# Side-chain swaps in a nanobody against an Nbr1 FW domain

An exposed stretch of β-strand poses a mixed chemical problem: a binder must satisfy backbone hydrogen bonds while covering hydrophobic side chains that lie among polar ones. This site, on the Nbr1 FW domain-containing protein from Pseudoalteromonas, sets isoleucines and a phenylalanine beside hydroxyl groups and a glutamate.

Target sequence: MDLELKTGYGTKFIKDVTIPDGSPIAVNTSFIKTWRVQNVGTIAWQNKRLQRVTPQDPNLCYSVNSVELPTVRPGEVIDISVEFTTPPYPGTCRTDWKMVDLNGNFTFPSKQGLYSIIHVVEATL

Starting nanobody: EVQLVESGGGLVQPGGSLRLSCAASGFTISTALMAWFRQAPGKEREGVSGISGARGTTYYADSVKGRFTISSDNAKNTVYLQMNSLRPEDTAVYYCARAYILSPDGTRPEDVDYWGKGTLVTVSS

Backbone model:
């Protein structure tokens, strides 16, 4: 049972608009990750942010800690974008993100959330 | 609708300067990765410079480092390329682009999701 549906909140992941899982991206490179999501509940998403839940780490991709979301009405589809910069060393770079309200409470506490995962590789000659 | 409109191209003598402008509409450059590409006759389109609208981080191809400067004016939603010490080999059509990956060693055409129409720069005596 989806506990969020009892509160009137519902979310559906549609697709990775950019940067498929496991994409190889060179060191010291900026990229934009975009997720497409839909409000499938009965309550609008208002005053929400997408919050990085993976701590900042020099061995992971750098990003802001959160991005503000627009008001998203039931049935609406939006794209959410975050800029990342890859670290100077090869490795796997995974960051996880969850929707929060103004107080930092998770809107979908039982959901996995959104994630970005890429392989940082040496620069191509 | 996303649009990128370049201007400022023209004829200039070797050693001269030009400033290209790229007016963007349909999105906000302060949250985008923006780039300049060029294509000389008979050659492949190549990345010249890039800028993160959010962080202001800049990237340059080795062939233009120290001569070209990329910048942005978020209030005008416009990206600039200041080209100094121009050489005949800089002759090309210059394209503004929105990218989803910017690499320190050059942005590839396949990392672009929107292209401008281009502006011609001719460096000749």
């Amino acid at each position: 049972m989806d506990l969020e549906l009892k509160t009137g909140y519902g979310t559906k992941f549609i697709k990775d608009v950019t940067i498929p899982d496991g994409s190889p991206i060179a060191v010291n490179t900026s990229f934009i990750k975009t997720w497409r999501v839909q409000n499938v509940g009965t309550i609008a998403w208002q005053n929400k942010r997408l919050q990085r839940v993976t701590p900042q780490d020099p061995n992971l991709c750098y990003s802001v800690n959160s991005v503000e979301l627009p008001t998203v009405r039931p049935g609406e589809v939006i794209d959410i974008s975050v800029e990342f910069t890859t670290p100077p060393y090869p490795g796997t770079c995974r960051t996880d993100w969850k929707m929060v309200d103004l107080n930092g409470n998770f809107t979908f506490p039982s959901k996995q959330g959104l994630y970005s995962i890429i392989h940082v590789v040496e620069a191509t000659l | 609708e996303v649009q990128l409109v370049e201007s400022g191209g023209g004829l200039v003598q070797p050693g001269g300067s030009l400033r290209l402008s790229c007016a963007a509409s349909g999105f906000t450059i302060s949250t985008a990765l923006m780039a300049w590409f060029r294509q000389a006759p008979g050659k492949e389109r190549e990345g010249v410079s890039g800028i993160s609208g959010a962080r202001g981080t800049t990237y340059y191809a080795d062939s233009v480092k120290g001569r070209f400067t990329i910048s942005s004016d978020n209030a005008k939603n416009t990206v600039y390329l200041q080209m100094n010490s121009l050489r005949p080999e800089d002759t090309a059509v210059y394209y503004c682009a929105r990218a989803y990956i910017l690499s320190p060693d050059g942005t590839r055409p396949e990392d672009v999701d929107y292209w401008g129409k281009g502006t011609l720069v001719t460096v000749s005596s």

Numbering runs sequentially along each chain rather than by an antibody scheme. All structures and outcomes are computed, not measured, and real binding may differ. Each design is made from the best so far, the incumbent, and compared with it.

## Design 1: Y100H

For binding to the target, Y100H is predicted to be neutral, and the starting nanobody remains the incumbent. In CDR3, histidine keeps tyrosine's contact with target Thr18 and its backbone hydrogen bond to Ile32, but no longer reaches Ile19. That last contact appears dispensable.

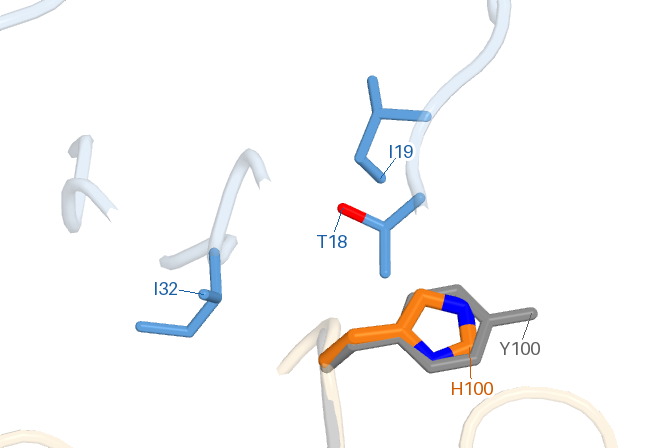
Y100H with target Thr18, Ile19 and Ile32, showing the old side chain in gray, the new in orange and target residues in blue. The close-ups each come from a single predicted structure, whose polar contacts are dashed; a bond that most other predictions lack is treated as absent in the text.

## Design 2: R55T

For R55T, predicted binding is lower, and the swap is dropped. Arg55 in CDR2 rests against target Tyr62 and Glu83 and hydrogen-bonds to Thr85. Threonine only grazes Glu83, probably because it is too short to span the gap.

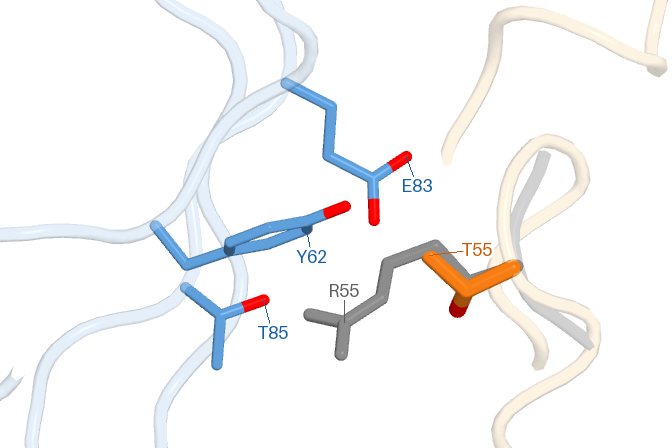
R55T with target Tyr62, Glu83 and Thr85.

## Design 3: L33M and Y59E

Modelled with the target, the L33M and Y59E variant is seemingly a much weaker binder, so the incumbent stays. Met33 in CDR1 covers the same target residues as leucine: Ser30, Phe31, Ile32 and Glu83. In CDR2, Glu59 loses tyrosine's hydrogen bond to target Ser30 and finds no lasting partner. That loss is a plausible cause, though the swaps are not separated.

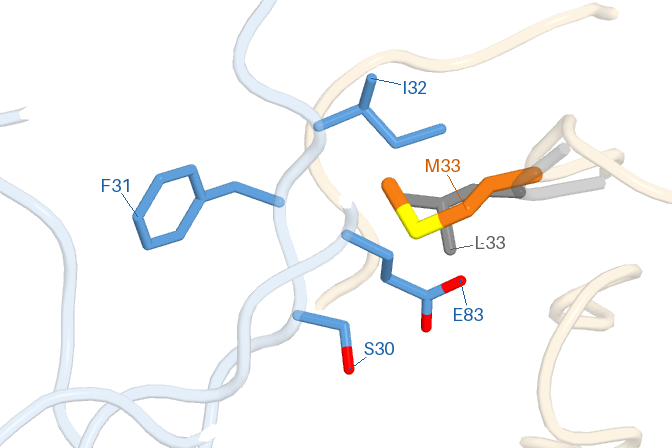
L33M with target Ser30, Phe31, Ile32 and Glu83.

## Design 4: Y100H and L102V

Together, Y100H and L102V are favorable for predicted binding, giving a new incumbent. Both CDR3 positions keep their backbone hydrogen bonds, His100 to target Ile32 and Val102 to target Ser30. Nearby, binder Ile101 gains contact with target Ile25, and binder Ser103 with target Thr29.

Since Y100H alone is neutral, valine likely makes the difference, at least alongside histidine. Its β-branched side chain favors an extended backbone, which may suit pairing with the target strand.

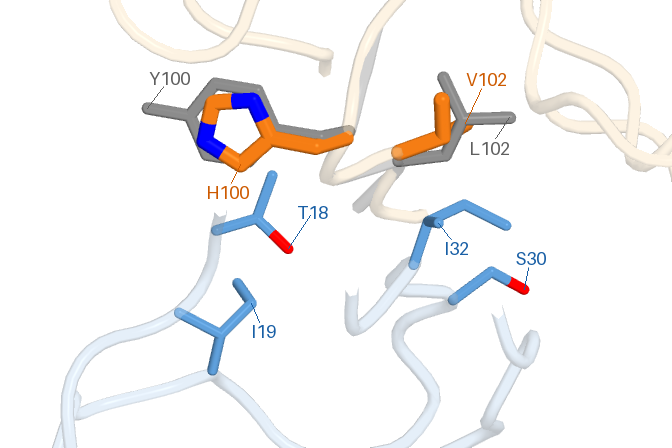
Y100H and L102V with target Thr18, Ile19, Ser30 and Ile32.

## Design 5: G53T

G53T is expected to be beneficial for binding and is carried forward. Gly53 in CDR2 just brushes target Glu83, while threonine makes no persistent target contact. Elsewhere, binder Ile101 now reaches target Phe31. The local contacts do not explain the gain, which may be indirect.

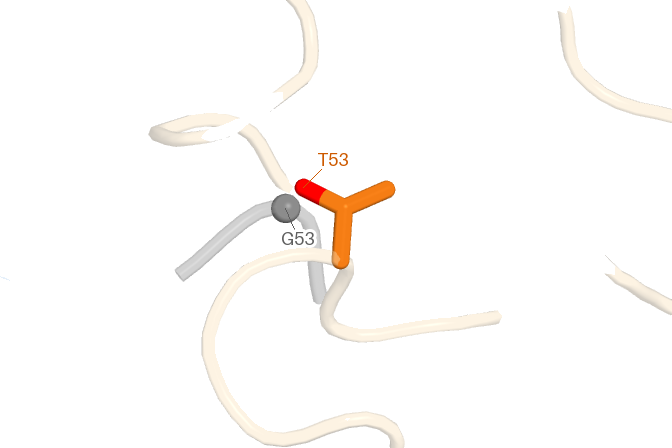
G53T, with no target residue near enough to be drawn.

## Design 6: S52Y and Y59E

For S52Y with Y59E, computed binding is much lower, and neither is kept. In the incumbent's CDR2, Ser52 hydrogen-bonds to target Glu83, and Tyr59 both bonds to and leans on target Ser30. The variant cannot be placed reliably, so its contacts are unknown. Crowding by the new tyrosine and loss of the old one could both contribute.

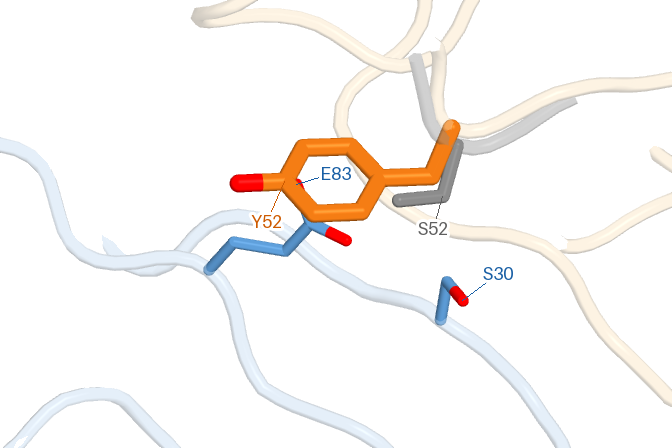
S52Y, laid onto the earlier design's pose, with target Ser30 and Glu83.

## Design 7: L33F and Y59R

The modelled L33F and Y59R variant appears to bind more weakly and is set aside. Binder Phe33 retains leucine's partners, but Arg59 lets go of target Ser30, and CDR3 loses contacts with target Thr29 and Phe31. A new salt bridge from binder Arg55 to target Glu83, and contact between binder Thr31 and target Ser81, evidently do not compensate.

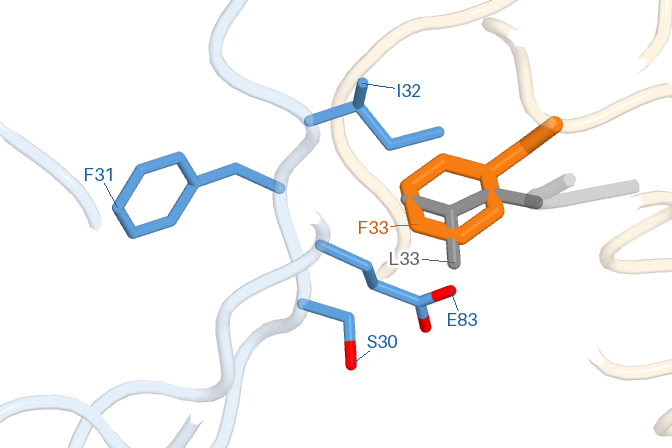
L33F with target Ser30, Phe31, Ile32 and Glu83.

## Design 8: D105G and T107S

D105G with T107S is predicted to favor binding, and both CDR3 swaps join the incumbent. Glycine gives up Asp105's hydrogen bond to the backbone of target Thr124, while neither residue at binder position 107 holds a target contact. Binder Ser103 also eases away from target Thr29. These losses do not explain the improvement, and neither swap can be credited alone.

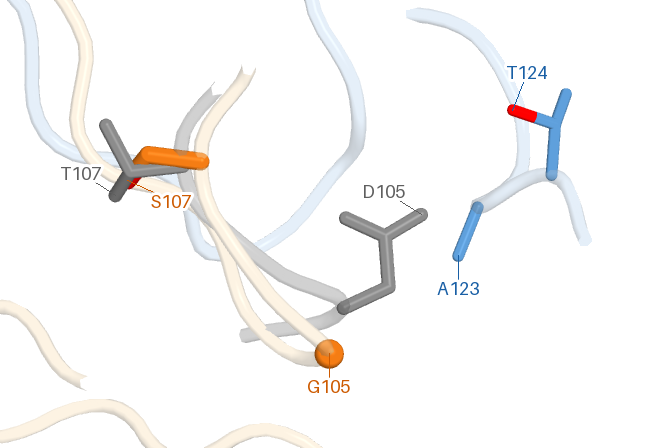
D105G and T107S with target Ala123 and Thr124.

## Design 9: R55L

For predicted binding, R55L is strongly detrimental, so arginine stays. Leucine lies against target Tyr62, Glu83 and Phe84 but cannot replace the hydrogen bond to Thr85, and binder Ile101 loses target Phe31. Taken with R55T, this suggests that a long polar side chain matters more here than hydrophobic coverage.

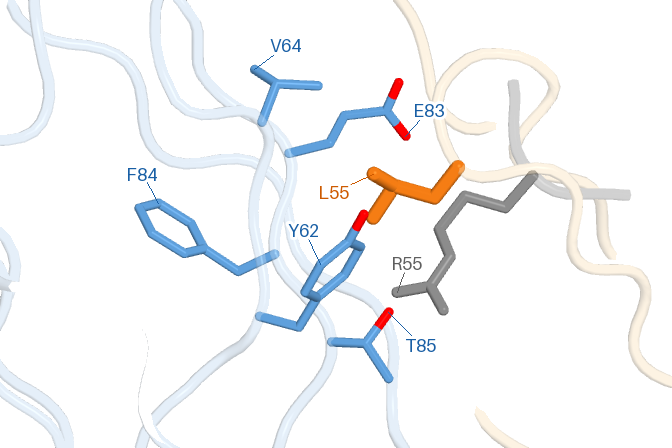
R55L with target Tyr62, Val64, Glu83, Phe84 and Thr85.

## Design 10: L33R and S52K

For L33R with S52K, expected binding is far lower, and the incumbent stands. The swaps replace the binder leucine covering target Phe31 and Ile32 and the serine bonded to target Glu83, and no dependable pose emerges. Although the glutamate offers an opposite charge, two long cationic side chains may fit poorly in this partly hydrophobic space.

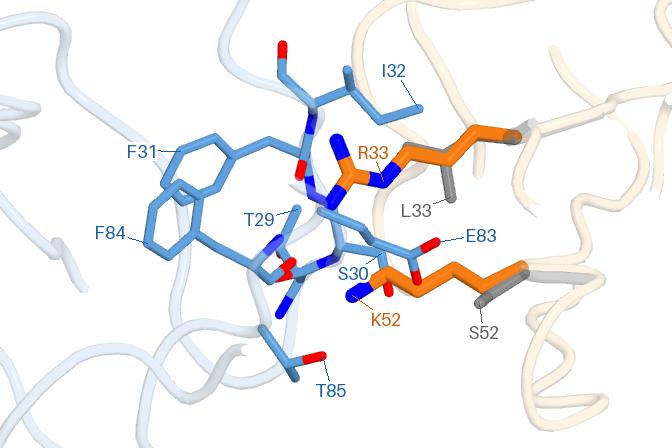
L33R and S52K, laid onto the earlier design's pose, with target Thr29 to Ile32 and Glu83 to Thr85.

## Design 11: Y59R and I101L

In the modelled complex, the Y59R and I101L variant looks like a much weaker binder and is discarded. The incumbent's Tyr59 hydrogen-bonds to both the backbone and side chain of target Ser30, which arginine only skims. Binder Leu101 keeps target Ile25 but trades Ile19 and Phe31 for Thr29. Binder His100 and Pro104 also lose target Thr18 and Thr29, respectively. Either swap could be responsible.

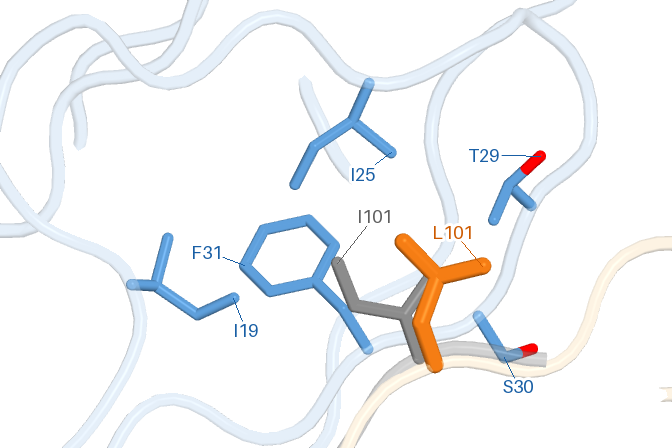
I101L with target Ile19, Ile25, Thr29, Ser30 and Phe31.

## Design 12: Y59K and H100L

Y59K with H100L is unfavorable for computed binding, and neither advances. Binder Lys59 forfeits the bonds to target Ser30 and makes only glancing contact with Asn28. Binder Leu100 preserves histidine's contacts with target Thr18 and Ile32, but its neighbor Ile101 loses target Ile25 and Phe31. Removing Tyr59 again accompanies a decline, though H100L may contribute.

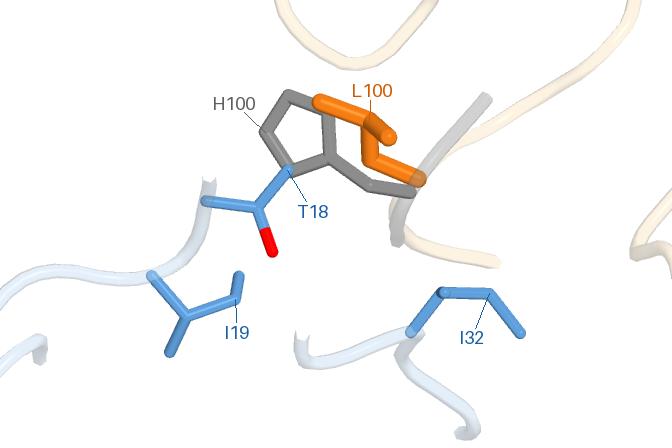
H100L with target Thr18, Ile19 and Ile32.

## Design 13: L33H and R55K

For binding, L33H with R55K is predicted to be highly detrimental, leaving the incumbent in place. The variant has no trustworthy pose, so explanations are tentative. Histidine may be too polar for leucine's seat over target Phe31 and Ile32, and lysine may keep arginine's charge without reproducing its bond to target Thr85.

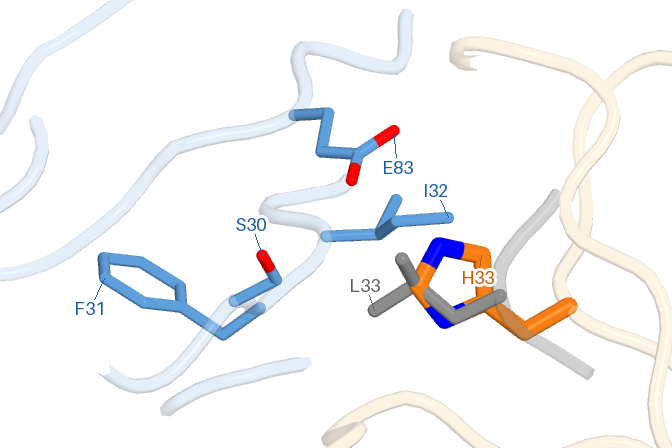
L33H with target Ser30, Phe31, Ile32 and Glu83.

## Design 14: V102T and S103G

For V102T with S103G, predicted binding is steady, and the incumbent is retained. Binder Thr102 keeps the backbone bond to target Ser30. Gly103, like the serine it replaces, hardly meets the target, and binder Pro104 loses target Thr29. Threonine shares valine's β-branching, which may be why it is tolerated.

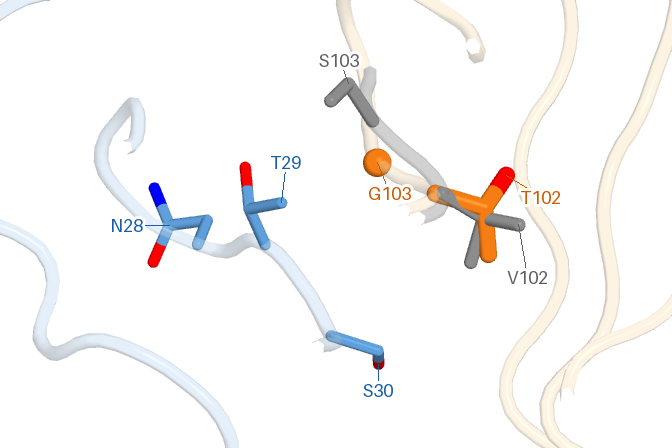
V102T and S103G with target Asn28, Thr29 and Ser30.

## Design 15: L33Y and S103G

The L33Y and S103G variant, as modelled, seems a far weaker binder and is not adopted. Binder Tyr33 keeps leucine's contacts and adds hydrogen bonds to target Glu83 and the Phe31 backbone, while binder position 103 still only brushes target Thr29. However, binder Ser52, Arg55 and Tyr59 lose hydrogen bonds to target Glu83, Thr85 and Ser30. Since S103G is tolerated alongside V102T, the bulky tyrosine is the likelier cause, perhaps by displacing CDR2.

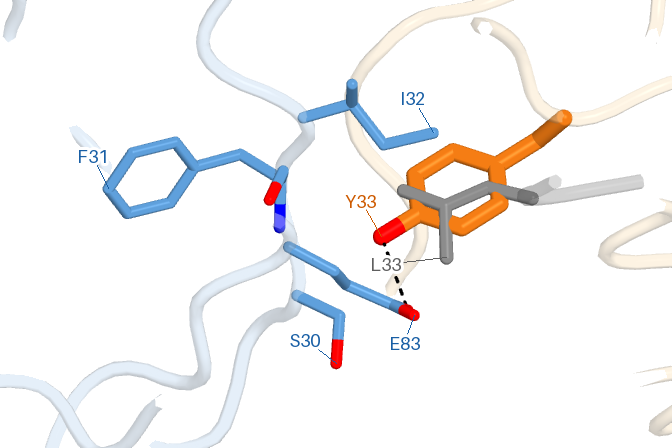
L33Y with target Ser30, Phe31, Ile32 and Glu83.

## Design 16: V102F

V102F is strongly unfavorable for predicted binding, so valine stays. The backbone bond to target Ser30 survives, but binder Tyr59, Ile101 and Pro104 no longer sit snugly against target Ser30, Phe31 and Thr29, respectively. A large side chain without β-branching may disturb the fit of both loops.

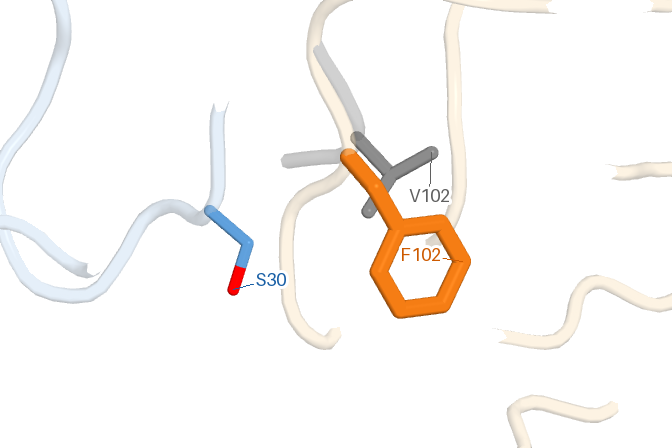
V102F with target Ser30.

## The design carrying G53T, Y100H, L102V, D105G and T107S

Design 8 is the best overall. It is predicted to bind far better than the starting nanobody, and its interface is modelled with confidence.

Final sequence: EVQLVESGGGLVQPGGSLRLSCAASGFTISTALMAWFRQAPGKEREGVSGISTARGTTYYADSVKGRFTISSDNAKNTVYLQMNSLRPEDTAVYYCARAHIVSPGGSRPEDVDYWGKGTLVTVSS

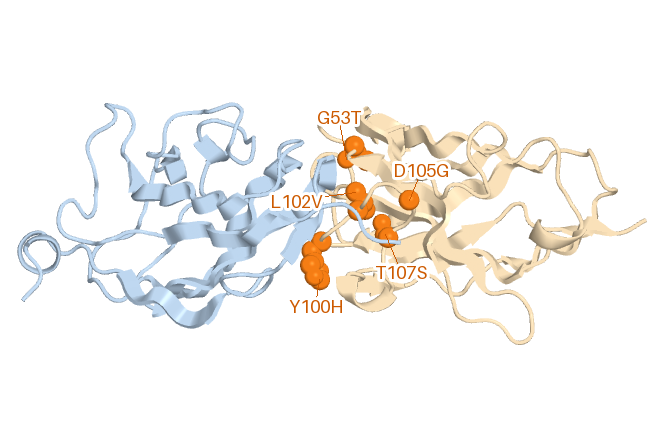
The whole final complex, with the target pale blue, the binder pale orange and side chains that differ from the start as orange spheres.

## What this target wants from a binder

The predictions favor a CDR3 that pairs backbone to backbone with the target strand, binder position 100 with target Ile32 and 102 with target Ser30. Position 100 accepts histidine or tyrosine, while 102 does best with compact, β-branched valine or threonine. Between them, Ile101 covers the target's hydrophobic Ile19, Ile25 and Phe31, and farther along, binder Pro104 meets target Asn28 and Thr29. Binder Thr53 and the Gly105 and Ser107 pair are also favored, though without direct contact.

In CDR1 and CDR2, the predictions favor a medium-sized hydrophobic Leu33 and a set of hydrogen bonds: small Ser52 to target Glu83, long Arg55 to target Thr85, and aromatic Tyr59 to target Ser30. Every design that changes one of these binder residues fares worse, although only Arg55 is swapped alone. The modelling argues against shortening Arg55, putting a charge at 59, adding bulk or charge at 33 or 52, or placing a large ring at 102. New contacts seem a poor trade when they cost CDR2 its hydrogen bonds.